Substitutions in a minibinder against 16S rRNA aminocarboxypropyltransferase

The target was 16S rRNA aminocarboxypropyltransferase from unclassified Thermoplasmatales.

Target sequence: MLDADDAIQKPRILFAYLGEDDPTKSTMLKLKRFGLAEKTGMKKISQTLSLTPFADVFVTPADSAIILERGISVIDGSWARIEGIRNLRMRFPRKLPLLVPANPVNFGKPGKLSSVEAIAAALYICGFRSSSTLVLSKFNWGMQFLKVNMEPLEEYSSCSSQEDVTKAESLFF

Starting binder: MKMLEFKKAYKSMSKEEQEKTKKAYEKAAKNPNEKNFLEILKVLSDSKSPKMKKYIKDQIKELGGDLNEVGLMLFFYTSVVVN

Here is the predicted structure of the unmutated complex.
């Protein structure tokens, strides 16, 4: 069943690409080729809801309004290059609770999500389930990600507070 | 429910059985393929834990007897409890 918000309003998905030795492995560049994500600079990223490993705040369903107003983003690049932007200020930085990746690079290593998995998880948690499914559908392992994580994603999508997310995470991890 | 039930079933297994499961998981993590996922299923099926025996029986039924799918899902769920 489609969420009415997904059917009427589709969030913008943005990314800053910091470079990678093999750009064919970038899930965000693939989404860009399908017209599903926009490449942009760090100045714009800082004004969106930004998924970053340096955030102290978990995504919750309350973030849906920020995502609709400003878009959701990720910083795409090697860990070394992402480390170099650790101290950049973000207006709405967010982290994800633990999930199990299905991408081939980190297959089954909890917490090591690809950029598209991170975006899809945040979209799912915030009620943009059609958008979440759509971006994952461009990857042959994308639906497996949702199947494996169905229980934690549903639990996270019911959270109202940071404490709720911590409790939900500890049920599984 | 499936992931939470797996976690409880895994914790009810002996440490020896948990270590054997972890070794099968590590092999599958290095070489993801159906044979290695089925090895995890075999190890868990052979557990003396009643909770794990029931869990495996229920998952095979729920997935329509598709042992390859059961093995794959067990690989992912094992990754949660061993990492």
């Amino acid at each position: 069943m489609l969420d009415a918000d997904d059917a009427i309003q589709k969030p913008r998905i943005l990314f800053a690409y910091l470079g990678e030795d093999d750009p064919t492995k970038s899930t965000m560049l693939k989404l860009k080729r399908f017209g599903l994500a926009e490449k942009t600079g760090m100045k714009k990223i800082s004004q969106t809801l930004s998924l970053t490993p340096f955030a102290d705040v978990f995504v919750t369903p309350a973030d849906s309004a920020i995502i609709l107003e400003r878009g959701i983003s990720v910083i795409d690049g090697s860990w070394a290059r992402i480390e170099g932007i650790r101290n950049l200020r973000m207006r709405f930085p967010r982290k994800l609770p633990l999930l199990v990746p299905a991408n081939p690079v980190n297959f089954g290593k909890p917490g090591k999500l690809s950029s598209v998995e991170a975006i899809a998880a945040a979209l799912y948690i915030c009620g943009f389930r059609s958008s979440s499914t759509l971006v994952l559908s461009k990857f042959n392992w994308g639906m497996q990600f949702l199947k494996v994580n169905m229980e934690p994603l549903e639990e996270y999508s019911s959270c109202s507070s940071q404490e709720d997310v911590t409790k939900a995470e500890s049920l599984f991890f | 429910m499936k992931m939470l039930e797996f976690k409880k079933a895994y914790k009810s297994m002996s440490k020896e059985e948990q270590e054997k499961t972890k070794k099968a998981y590590e092999k599958a993590a290095k070489n993801p393929n159906e044979k290695n996922f089925l090895e995890i299923l075999k190890v868990l099926s052979d557990s003396k834990s009643p909770k794990m025996k029931k869990y495996i029986k229920d998952q095979i039924k729920e997935l329509g007897g598709d042992l390859n799918e059961v093995g794959l899902m067990l690989f992912f769920y094992t990754s949660v409890v061993v990492n």

All structures and outcomes here are computed predictions, and no affinity was measured.

The first candidate carried p.Tyr25Ser/p.Pro32Trp, with the starting binder as the template. Binder Tyr25 had hydrogen-bonded to the backbone of target Gly108, and loop residue Pro32 had rested on target Phe107. The result was a large predicted loss. Ser25 made no lasting contact, while Trp32 reached target Pro104 and Phe107. Binder Leu72 and Phe75 lost contact with target Phe107 and Gly108, respectively, so the bulky indole may have disturbed neighboring packing.

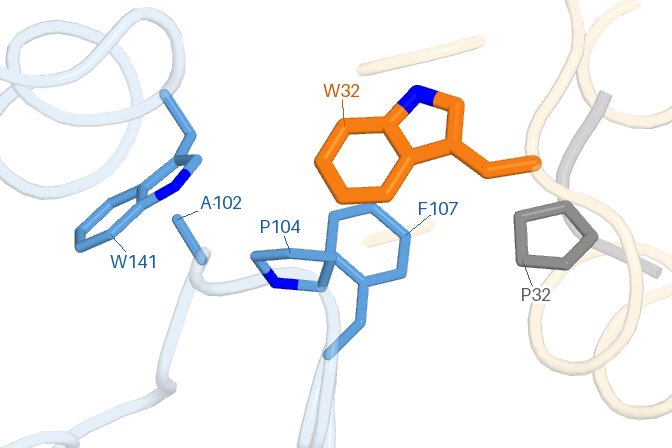
Binder p.Pro32Trp near target Pro104 and Phe107, with the old side chain gray, the new one orange and target residues blue. Only one of the repeated predictions is pictured each time, with dashes for its possible hydrogen bonds; the description keeps to bonds found in a majority of the models.

In p.Met1Glu/p.Tyr25Leu, the replaced residues had hydrogen-bonded to target Glu151, through the Met1 backbone, and to target Gly108. By the model, this candidate was far less likely to bind. It had no reliable pose, though repulsion between the new glutamate and target Glu151 was one possible cause.

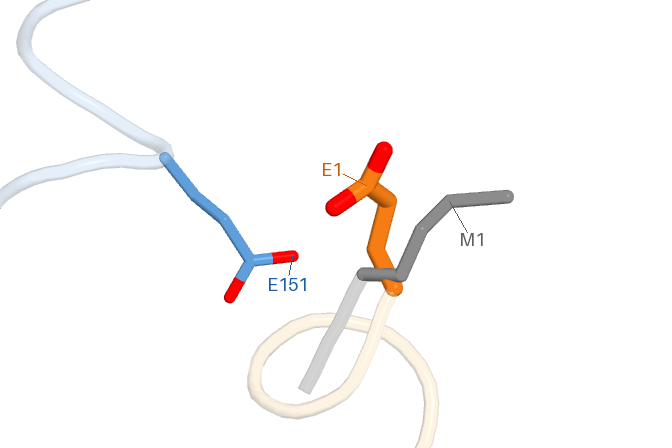
Binder p.Met1Glu beside target Glu151.

Next, p.Phe75Arg/p.Phe76His changed two rings in the binder's fifth helix. Both had touched target Phe107 and Gly108, and Phe76 also met target Val100, Ala102, Gln144 and Val148. A large predicted loss followed, with no dependable placement. Polar side chains probably suited this mostly hydrophobic surface poorly.

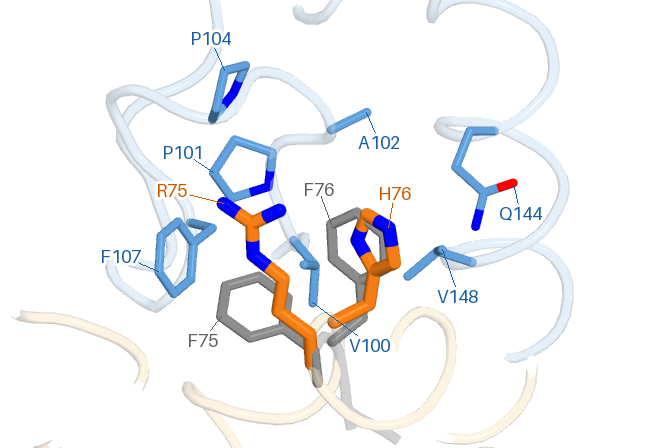
Binder p.Phe75Arg/p.Phe76His near target Val100, Ala102, Phe107 and Val148.

The candidate p.Lys7Tyr/p.Phe76Val changed that same Phe76 along with first-helix Lys7, which had lain against target Phe172 and hydrogen-bonded to the backbone of target Leu171. The model rated it much less likely to bind and could not place it with confidence. Valine, although hydrophobic, may have been too short to span the ring's site.

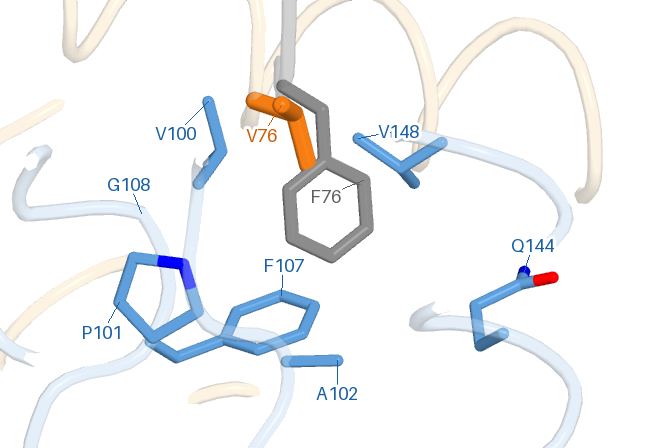
Binder p.Phe76Val near target Val100, Phe107 and Val148.

With p.Met73Ala/p.Phe76Trp, the broadly contacting Phe76 grew, while its helix neighbor Met73, which had leaned on target Lys147 and Val148, shrank. The predicted loss was large, and the pose uncertain. Tryptophan might have crowded the site, or alanine might have left a gap.

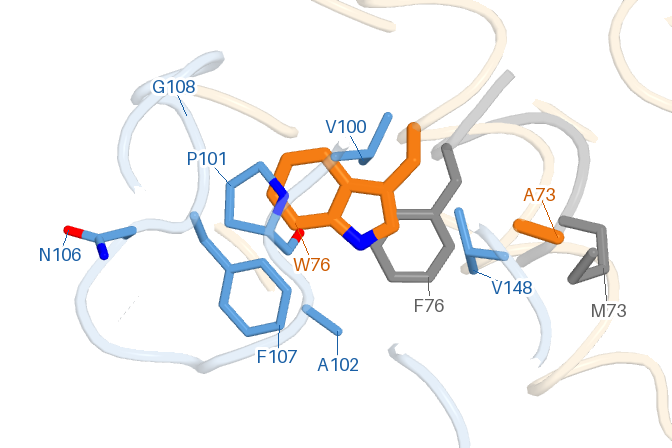
Binder p.Met73Ala/p.Phe76Trp near target Val100, Phe107 and Val148.

The pair p.Leu4Tyr/p.Phe76Val again removed the ring by target Phe107, together with first-helix Leu4, which had contacted target Leu171 and Phe172. Binding became far less likely by the model, and no credible pose emerged. The shared valine was a suspect, but neither of its partner substitutions had been tested alone.

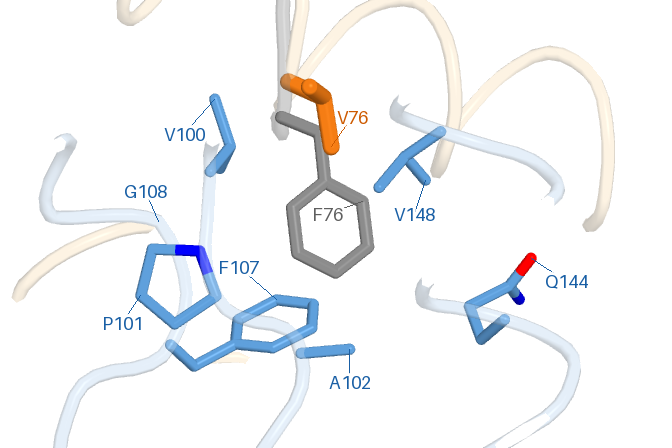
Binder p.Phe76Val among target Ala102, Phe107, Gln144 and Val148.

Both side chains grew in p.Phe76Trp/p.Val80Ile. Val80, one helical turn beyond Phe76 and its wide patch of contacts, had touched target Phe173. This brought a large predicted loss. The binder's position was unresolved, but extra bulk on one helix face could have kept it from seating.

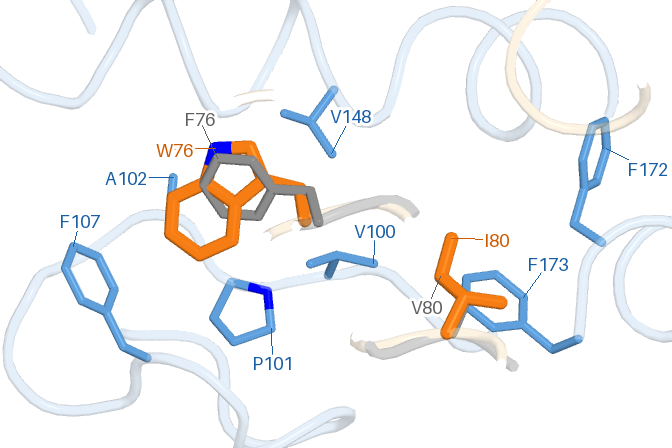
Binder p.Phe76Trp/p.Val80Ile near target Val100, Phe107 and Phe173.

In p.Met73Leu/p.Ser79Leu, leucines replaced the methionine against target Lys147 and Val148 and a fifth-helix serine that had nestled against target Gly108 and hydrogen-bonded to its backbone. The candidate was much less likely to bind, by the model. Leu73 only grazed target Gln144 and Val148, Leu79 only brushed target Lys109 and Pro110, and binder Phe76 lost target Gly108. The branched side chains seemed to fit worse than flexible methionine and small serine.

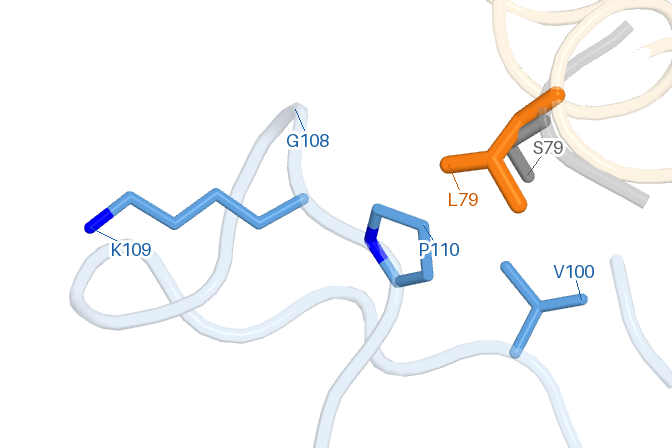
Binder p.Ser79Leu near target Gly108, Lys109 and Pro110.

The candidate p.Phe76Met/p.Tyr77His altered the extensively packed Phe76 and adjacent Tyr77, which had just skimmed target Val148 and Glu151. It registered a large predicted loss. Met76 kept target Val100, Ala102, Phe107 and Val148 but lost Gly108 and Gln144. His77 had no stable contact, although binder Ser79 gained one with target Pro110. A flexible chain apparently covered less of the site than a flat ring.

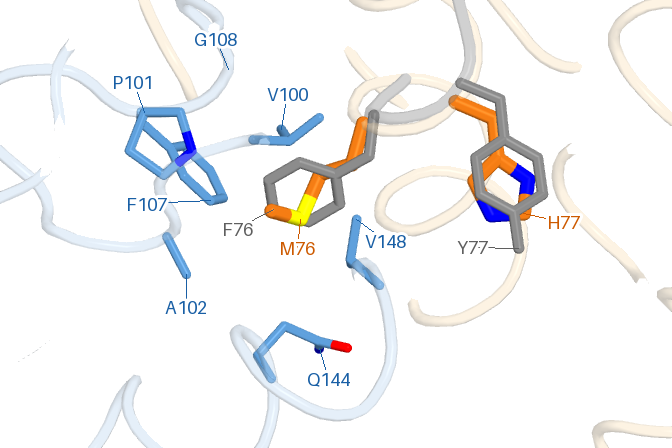
Binder p.Phe76Met/p.Tyr77His near target Val100, Phe107, Gln144 and Val148.

Then p.Lys7Glu/p.Tyr25Arg replaced the residues hydrogen-bonded to the backbones of target Leu171 and Gly108. The model found binding far less likely and gave no trustworthy pose. Glutamate cannot donate lysine's hydrogen bond to a backbone carbonyl, which may have contributed.

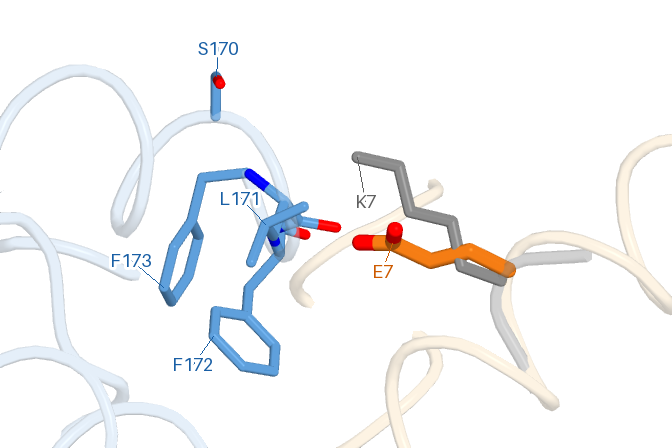
Binder p.Lys7Glu, overlaid on the template's pose, near target Ser170, Leu171 and Phe172.

In p.Lys2Gln/p.Val80Gly, the old lysine's backbone had bonded to target Glu151, and the valine had met target Phe173. A large predicted loss resulted, without a settled pose. Glycine could have loosened the helix and removed packing, while glutamine gave up a positive charge near the target's glutamate.

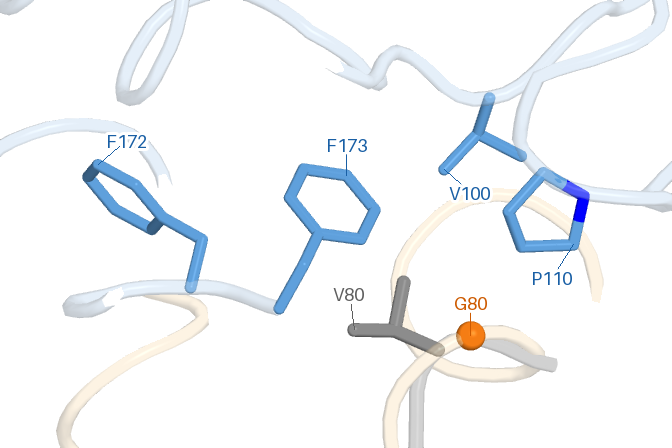
Binder p.Val80Gly, overlaid on the template's pose, near target Val100, Pro110 and Phe173.

The pair p.Tyr25Lys/p.Pro32Leu returned to the second-helix tyrosine bonded to target Gly108 and the loop proline on target Phe107. It gave a predicted gain and became the template. Lys25 held no persistent contact, so the tyrosine's hydrogen bond was dispensable here. Leu32 lay on target Phe107, perhaps a good match of aliphatic chain to ring. However, binder Phe37 lost target Phe107 and binder Phe75 lost target Gly108, so the contacts did not readily explain the gain.

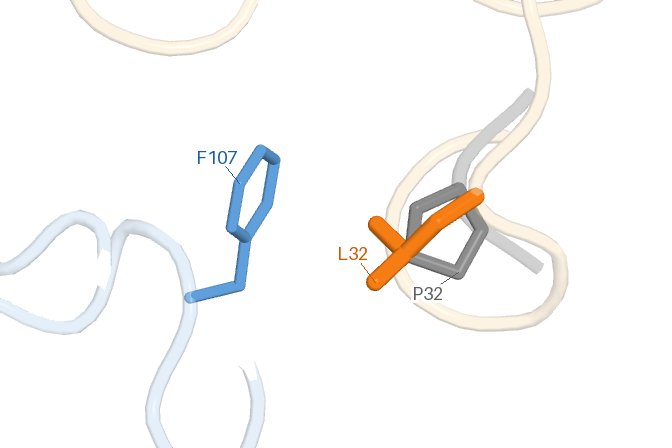
Binder p.Pro32Leu against target Phe107.

On this template, p.Leu32Glu/p.Ser79His replaced the leucine on target Phe107 and the serine that now only grazed target Gly108 and Pro110. The candidate was far less likely to bind, by the model. Yet Glu32 still touched target Phe107, His79 packed against target Gly108 and hydrogen-bonded to the backbones of both, and binder Met73 gained target Lys147. The cost of a charge against an aromatic ring, or of bulk at position 79, may have outweighed these contacts.

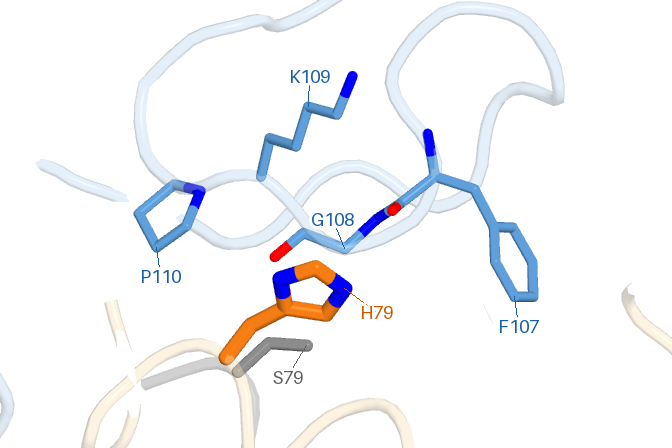
Binder p.Ser79His near target Phe107, Gly108 and Pro110.

Two fifth-helix side chains shrank in p.Leu72Val/p.Val80Ala. Leu72 had packed against target Phe107 and Gln144, and Val80 against target Phe173. The model judged this candidate more likely to bind, and it became the template. Val72 only brushed its former partners, while Ala80 kept target Phe173. Binder Met73 gained target Lys147, and binder Phe75 regained target Gly108. Binder Lys7 traded hydrogen bonds to the backbones of target Leu171 and Phe172 for one to that of Ser170. Less bulk may have let the helix settle closer, though neither substitution was isolated.

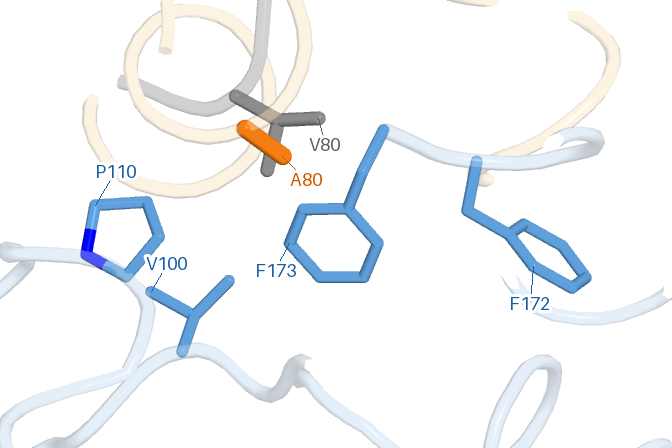
Binder p.Val80Ala near target Val100, Pro110 and Phe173.

In p.Lys7Asn/p.Phe75Val, the old lysine had bonded to target Ser170 and rested on target Phe172, and the old ring had covered target Phe107 and Gly108. The outcome was a predicted loss, so the template stayed. Asn7 hydrogen-bonded to the backbone of target Leu171 but lost Phe172, and Val75 kept only target Phe107. Binder Phe76 lost target Gly108, while binder Ser79 gained it and binder Leu32 reached target Pro104. Both shorter side chains probably buried less surface.

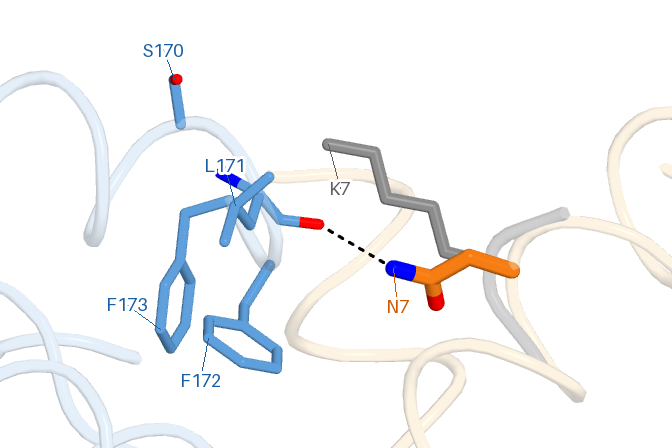
Binder p.Lys7Asn near target Ser170, Leu171 and Phe172.

The best design carried p.Tyr25Lys/p.Pro32Leu/p.Leu72Val/p.Val80Ala. By the model, it had a confident interface and was far more likely to bind than the starting binder.

Final binder: MKMLEFKKAYKSMSKEEQEKTKKAKEKAAKNLNEKNFLEILKVLSDSKSPKMKKYIKDQIKELGGDLNEVGVMLFFYTSAVVN

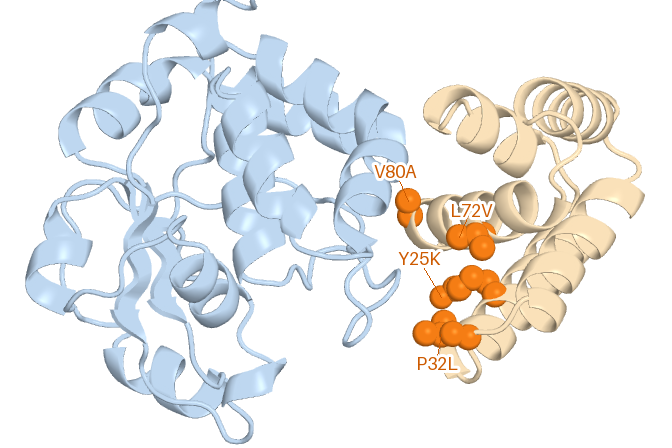
The final complex, with the target pale blue, the binder pale orange and side chains that differ from the start as orange spheres.

The predictions favored hydrophobic cover around target Phe107, supplied by binder Leu32, Phe37, Phe75 and Phe76. Phe76 made the widest contacts, and every candidate replacing it lost heavily, though always alongside another substitution. Flexible binder Met73 suited target Lys147 and Val148, with binder Glu69 forming a salt bridge to that lysine. In the first helix, Met3, Leu4 and long-chained Lys7 gathered around target Phe172, while the backbones of the first two bonded to target Glu151. Binder Asn83 rested on target Pro110.

The model also favored modest side chains along the fifth helix: valine at 72, serine at 79 and alanine at 80. Position 25 needed no direct contact, though lysine was the only replacement there to feature in a gain. On this paired evidence, the predictions argued against polar or smaller residues at 75 and 76, tryptophan at 32 or 76, glutamate at 1, 7 or 32, bulk at 79, and glycine or isoleucine at 80.